Designing a minibinder for a DUF1876 domain-containing protein

The starting design is a helical minibinder of 68 residues, and its target is a DUF1876 domain-containing protein from Geodermatophilaceae.

Target sequence: MDATKNWTVTIEISEHDGHTRAVAKLHTGKNDEIAGLGFARLNPVDKDVPDIGDEIAAARALSDLSRRLLGTATDDIEQNSGAPAHLVM

Starting design: SELIRELAEKYGVDEQQLADTAEWLLKEHREELMEIVRAGSLKLFLKKFPEVSEENARAVMEYVAITN

Structure prediction before any mutation:
Amino acid sequence: MDATKNWTVTIEISEHDGHTRAVAKLHTGKNDEIAGLGFARLNPVDKDVPDIGDEIAAARALSDLSRRLLGTATDDIEQNSGAPAHLVM
Amino acid sequence: SELIRELAEKYGVDEQQLADTAEWLLKEHREELMEIVRAGSLKLFLKKFPEVSEENARAVMEYVAITN
Repeated sequence: MDATKNWTVTIEISEHDGHTRAVAKLHTGKNDEIAGLGFARLNPVDKDVPDIGDEIAAARALSDLSRRLLGTATDDIEQNSGAPAHLVM
Repeated sequence: SELIRELAEKYGVDEQQLADTAEWLLKEHREELMEIVRAGSLKLFLKKFPEVSEENARAVMEYVAITN
């Protein structure tokens, strides 16, 4: 294989009142972007450590992105072959 | 809530993600969300909130329509 492709994932994190929201966007150079969404809510004892919420929300967003990306691959396989496909992690 | 659980099962989505998505949208985008729900337009929802999956969008729209 003589070709390399580079994809980028950007993660945007928003924090409000101990709630954290992360959006993970996959950039492949195509027009259609795919994203994953994750949330975290800190317990009162952890509110002084916002990195915990960031880490949890980001991890959940990446997990959701991974699931949606695999779904896209499943759809592409089915469109190309005309038959059902089931991909698993 | 029992409604969240029922809708999550109906649309095959994660119950917590549905609850969190609905809560965030009602808090941060209430007026626009209500207009989208009143219009019943899944396409408009996904155009405005492309980070939300289609199934979760359907569940959120039905949840908001029932509760408002």

The binder's second helix lies against the target's strands. Binder Gln17 hydrogen-bonds to target Asp64 and the backbone of Leu37. Binder Asp20 rests on target Phe39, binder Glu23 pairs with target Arg41, and binder Trp24 covers target Ser14, Arg21 and Phe39. A binder loop carrying Glu51 and Ser53 reaches from the strands to the target's helical Arg68.

Every structure and binding outcome here is a computer prediction, not a measurement. Each trial is compared with the reference, the best design up to that point.

1. Binder Trp24, in the second helix, lies across target Ser14, Arg21 and Phe39. Does W24D reduce predicted affinity? Prediction: yes, sharply. The model can no longer place the binder reliably. A small carboxylate probably cannot replace the broad ring, even with an arginine nearby.

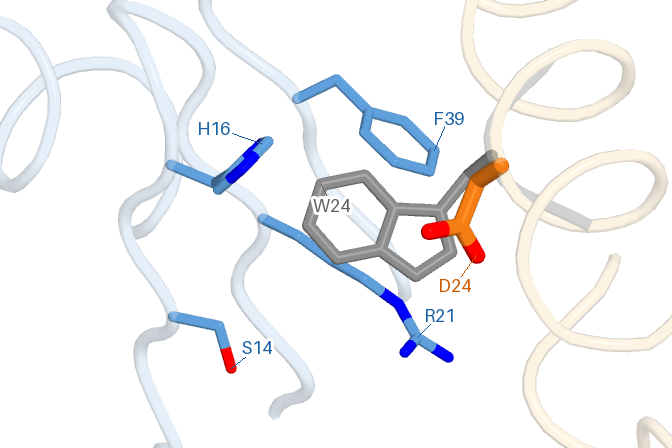
W24D near target Ser14, His16, Arg21 and Phe39, with the old side chain gray, the new one orange and target residues blue. Only one of the repeated predictions is pictured each time, with dashes for its possible hydrogen bonds; some don't hold up in repeat predictions, and the text doesn't count them.

2. Val52, in the binder's loop, only grazes target Leu37 and Arg68. Would V52L be worth keeping? Prediction: no, binding declines. The binder's placement becomes uncertain. Such light contacts explain little, but valine's compact, branched shape may help set the loop.

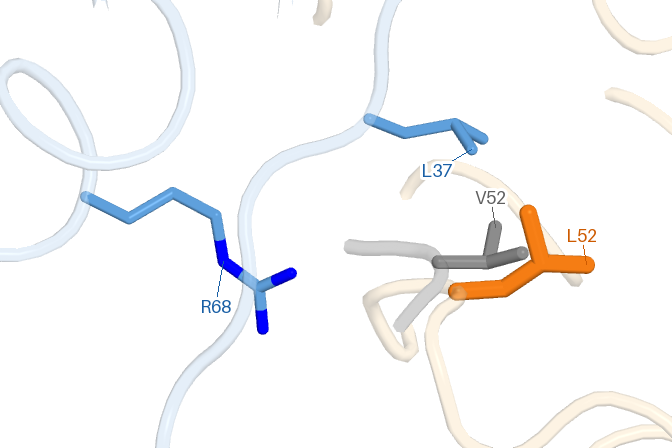
V52L beside target Leu37 and Arg68.

3. Lys27, in the binder's second helix, brushes target His16 and Asp17. Which way, if any, does K27E move binding? Prediction: upward, and this becomes the reference. Glu27 makes no lasting contact, while target Arg21 exchanges its salt bridge with binder Glu51 for one with binder Glu28. A more negative helix plausibly suits this arginine-bearing face.

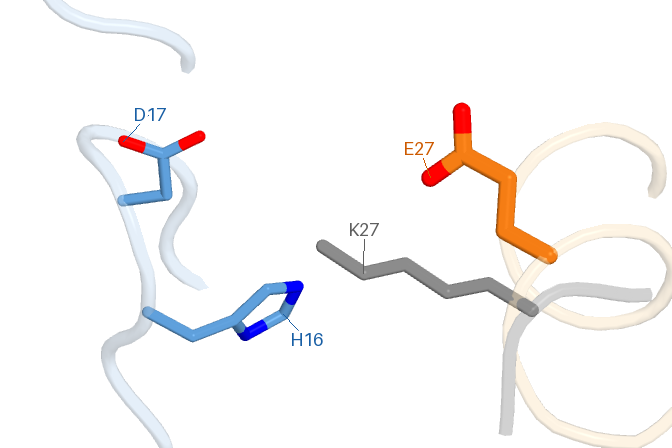
K27E beside target His16 and Asp17.

4. Arg58, in the binder's fifth helix, has no regular partner on the target. Does R58K weaken predicted binding? Prediction: no, it leaves it about as it is, and the reference stands. Lysine also stays clear of the target and preserves the charge, which likely explains the indifference.

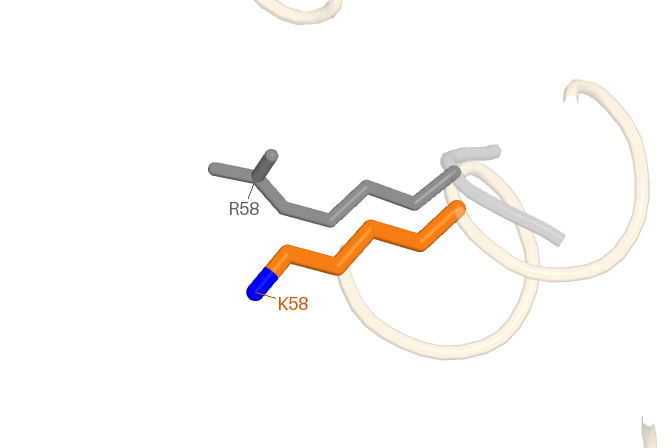
R58K, with no target residue near enough to draw.

5. In the binder's loop, Val52 skims target Leu37 and Arg68, and Ser53 leans on that same arginine. Is V52A/S53E worth adopting? Prediction: no, binding declines steeply. No dependable arrangement of the complex emerges. Alanine may give the loop too little support, but this trial alone cannot separate the two replacements.

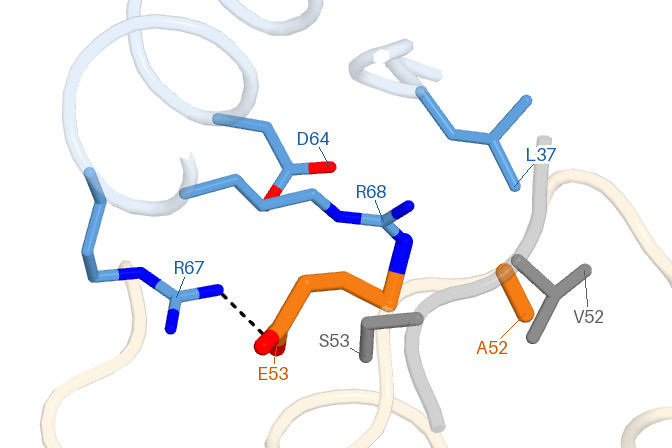
V52A/S53E near target Leu37, Asp64, Arg67 and Arg68.

6. On the binder's second helix, Asp20 touches target Phe39 and pairs with Arg41, while Glu28 bonds with target His16 and Arg21. In what direction does D20I/E28D take binding? Prediction: far downward. The docking becomes doubtful. Removing one acid and shortening another could undo both arginine pairings, though neither replacement is tested alone.

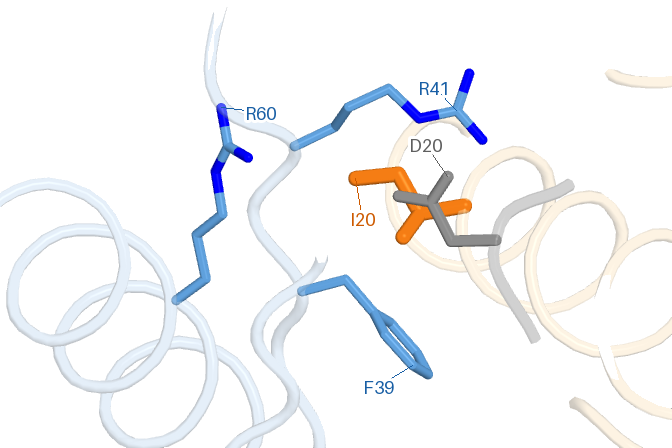
D20I near target Phe39, Arg41 and Arg60.

7. Binder Glu6, in the first helix, makes no sustained target contact, and loop residue Ser53 rests against target Arg68. Does E6R/S53E lower predicted affinity? Prediction: no, it raises it, and both replacements enter the reference.

Arg6 stays off the target. Glu53 keeps the Arg68 contact and pairs with target Arg67, which binder Glu55 releases. Binder Glu23 and Trp24 gain contacts around target His19, while binder Asp20 and Glu28 lose their salt bridges. An acid beside two arginines is a plausible benefit, although Arg6 may contribute. Since Glu53 is tolerated here, suspicion in trial 5 falls on V52A.

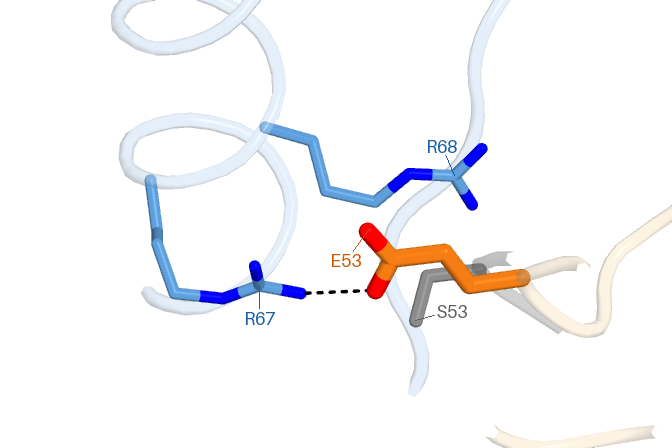
S53E beside target Arg67 and Arg68.

8. Binder Glu23 meets target His19 and Arg41, binder Trp24 spans target Ser14, His19, Thr20, Arg21 and Phe39, and binder Glu53 engages target Arg67 and Arg68. Would E23K/W24V/E53D be worth keeping? Prediction: no, binding falls heavily. The model finds no trustworthy fit. A positive charge facing Arg41, the missing ring and a shorter loop acid could each be responsible.

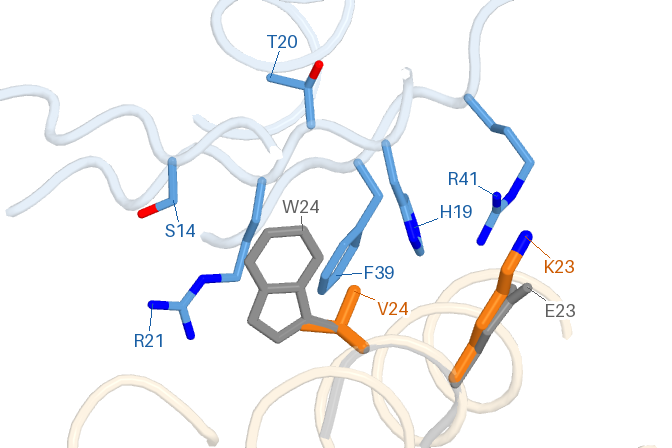
E23K/W24V, laid onto the earlier design's pose, near target Ser14, His19, Thr20, Arg21, Phe39 and Arg41.

9. Ala65, in the binder's fifth helix, sits away from the target. Where does A65V send binding? Prediction: downward. Valine does not reach the target either. Binder Gln17 gains a hydrogen bond to target Asp64, but binder Glu23 and Glu27 lose contacts with target His19, and binder Trp24 leaves target Thr20. The added bulk may shift the binder's own helices.

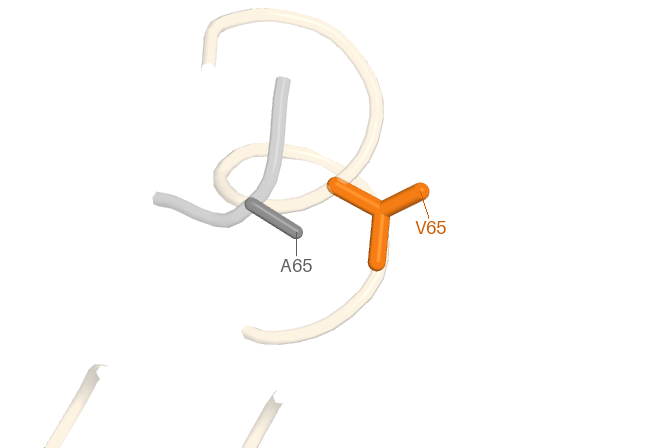
A65V, with no target residue close enough to show.

10. Binder Glu23 contacts target His19 and Arg41, and binder Glu28 lies against target His16. In the loop, Glu51 pairs with target Arg21, touches Val23 and Leu37, and makes a backbone hydrogen bond to Arg68. Does E23D/E28M/E51D reduce predicted affinity? Prediction: no, it raises it, giving a new reference.

Asp23 retains the Arg41 salt bridge, and Met28 rests on His16. Asp51 now sits by target Val23 and Ala35 and pairs with Lys25. The shorter acid may fit these strands better, and methionine may suit the histidine ring, but the credit cannot be divided.

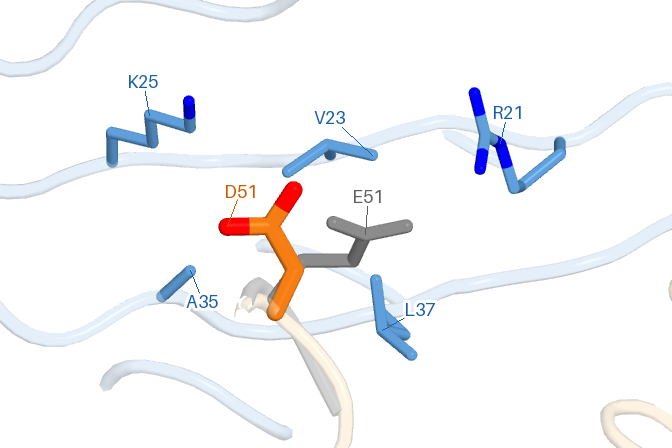
E51D among target Arg21, Val23, Lys25, Ala35 and Leu37.

11. Gln17, in the binder's second helix, hydrogen-bonds to the backbone of target Leu37. Is Q17M worth adopting? Prediction: yes, binding improves, and Met17 joins the reference. It nestles against target Leu37, Phe39 and Asp64. Covering this largely nonpolar patch with a flexible, greasy side chain apparently outweighs the lost hydrogen bond.

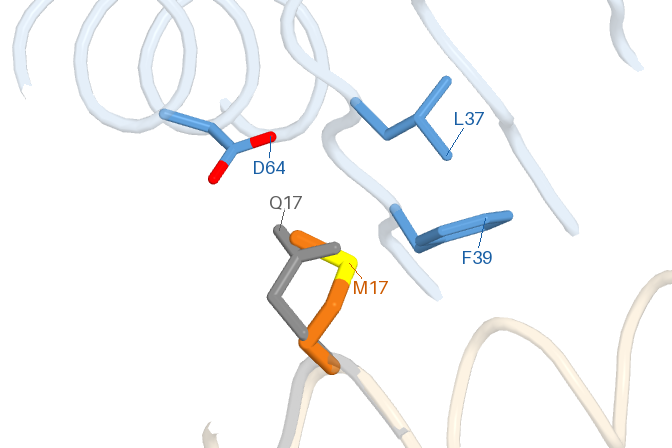
Q17M against target Leu37, Phe39 and Asp64.

12. Binder Asp23 forms a salt bridge from the second helix to target Arg41. Which way does D23P move binding? Prediction: steeply downward. The binder has no convincing position. Proline removes the charge and lacks the backbone hydrogen a helix needs, so it probably disturbs the main binding surface too.

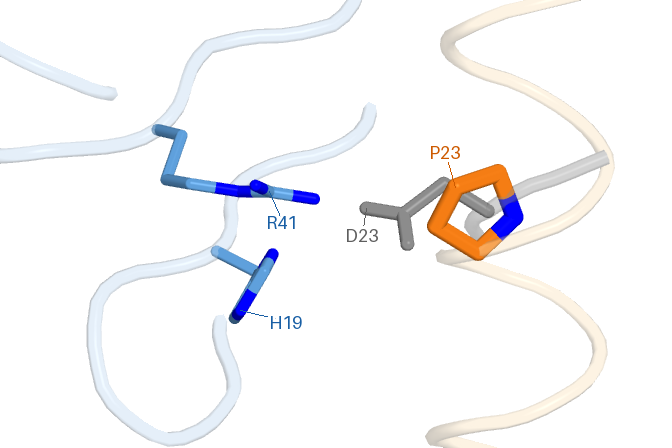
D23P near target His19 and Arg41.

13. Binder Asp23 pairs with target Arg41, binder Met28 touches target His16, and binder Glu53 holds target Arg67 and Arg68. Does D23E/M28Q/E53P weaken predicted binding? Prediction: yes, greatly. The modelled complex becomes unreliable. Earlier references carried Glu23, so the likelier causes are the polar Gln28 or Pro53, which stiffens the loop and removes its acid at that spot.

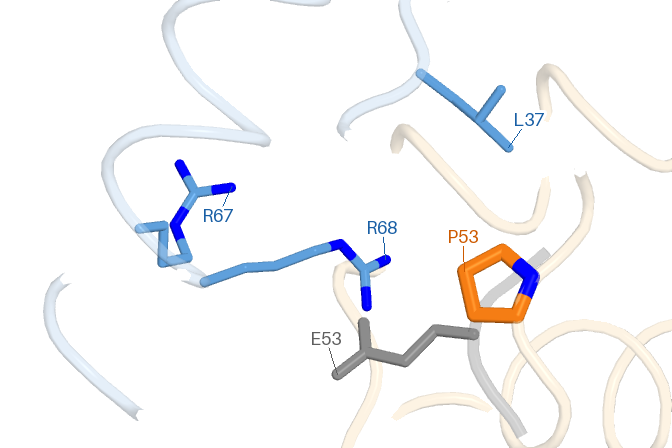
E53P near target Leu37, Arg67 and Arg68.

14. Binder Met28 lies on target His16, and binder Val52 just reaches target Leu37. Would M28F/V52P be worth keeping? Prediction: no, binding drops a long way. The model cannot settle on a placement. Phenylalanine may be too rigid beside the histidine, but leucine, alanine and proline at position 52 all accompany uncertain docking, suggesting that the loop depends on valine's shape.

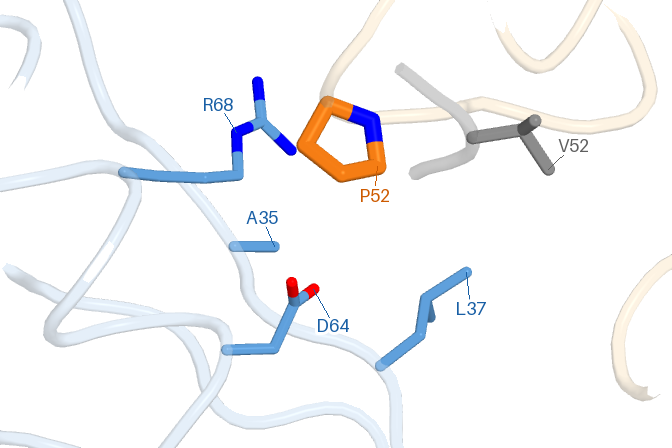
V52P, laid onto the earlier design's pose, near target Ala35, Leu37, Asp64 and Arg68.

15. Binder Asp20 rests on target Phe39, while binder Asp51 touches target Val23 and Ala35 and pairs with Lys25. In what direction does D20E/D51L shift binding? Prediction: strongly downward.

Glu20 keeps Phe39 and reaches target Arg60. Leu51 contacts target Val23 and Leu37 and bonds through its backbone to Arg68, but cannot pair with Lys25. Binder Glu27 also loses its bonds to target His19 and Arg41. The new contacts seem a poor trade, though either replacement could be the cause.

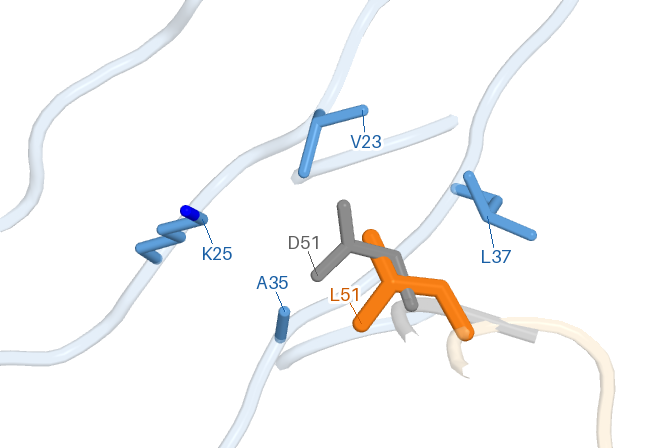
D51L among target Val23, Lys25, Ala35 and Leu37.

16. Thr21, in the binder's second helix, makes only glancing contact with target Phe39. Does T21W reduce predicted affinity? Prediction: yes, severely. Trp21 does press against Phe39, binder Asp23 bonds to target His19, and binder Val52 closes on target Leu37. However, binder Glu27 loses target His19 and Arg41 and ends up near the like-charged target Asp17. The larger side chain probably nudges the helix out of position.

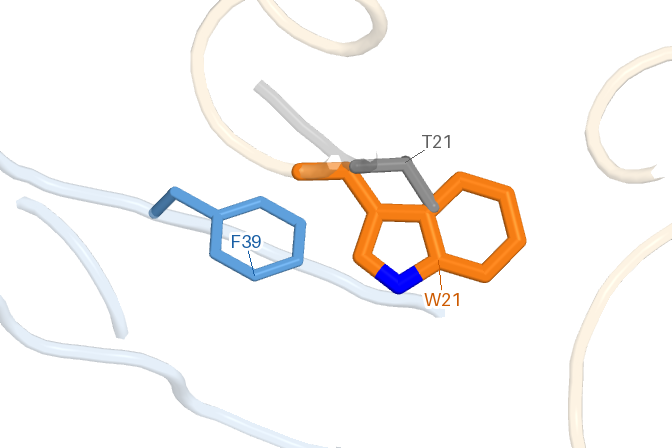
T21W beside target Phe39.

17. Binder Thr21 brushes target Phe39, binder Asp23 pairs with target Arg41, and binder Glu53 engages target Arg67 and Arg68. Is T21E/D23E/E53V worth adopting? Prediction: no, binding declines sharply.

Glu21 touches Phe39 and pairs with target Arg21, and Glu23 keeps Arg41 and adds target His19. Val53 retains Arg68 but forfeits the Arg67 salt bridge, while binder Asp51 leaves target Ala35 and approaches the negative target Glu12. Crowding at position 21 and the lost loop charge are both plausible causes.

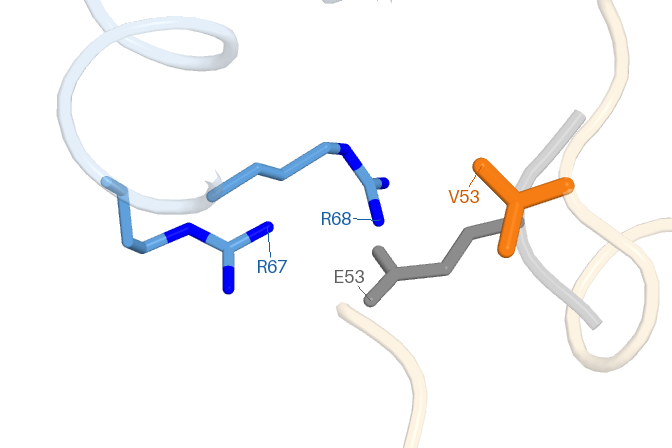
E53V beside target Arg67 and Arg68.

The best design overall comes from trial 11 and carries E6R/Q17M/E23D/K27E/E28M/E51D/S53E. It is predicted to bind far better than the starting design, with a confidently modelled interface.

Final design: SELIRRLAEKYGVDEQMLADTADWLLEMHREELMEIVRAGSLKLFLKKFPDVEEENARAVMEYVAITN

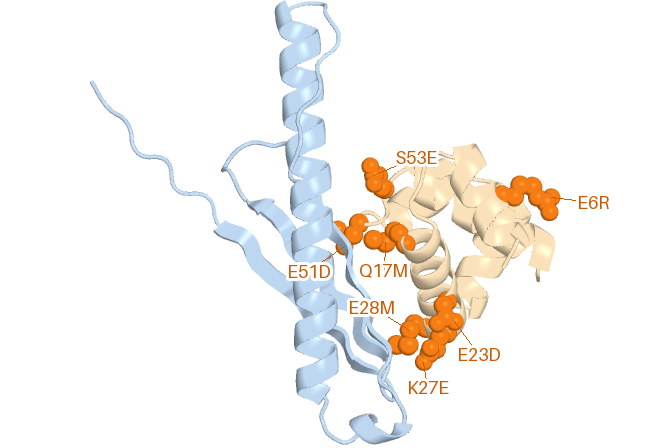
The final complex, with the target pale blue, the binder pale orange and side chains that differ from the start as orange spheres.

What does this target want from a binder? The predictions favor a helix that combines nonpolar contact with acidic side chains. Binder Met17 covers target Leu37 and Phe39, binder Asp20 also rests on Phe39, the broad ring of binder Trp24 spans the strands around target Arg21, and binder Met28 meets target His16. Binder Asp23 and Glu27 pair with target Arg41, and Glu27 also bonds to target His19. In the binder's loop, the predictions favor Asp51 facing target Lys25 and Glu53 facing target Arg67 and Arg68, with valine between them. Several of these preferences rest on combined replacements.

The predictions argue against shrinking binder Trp24, replacing Val52, enlarging Thr21 or Ala65, putting proline into the binding helix, and stripping the acids that face the target's positive residues. An added contact is a poor guide when it comes at the cost of existing ones.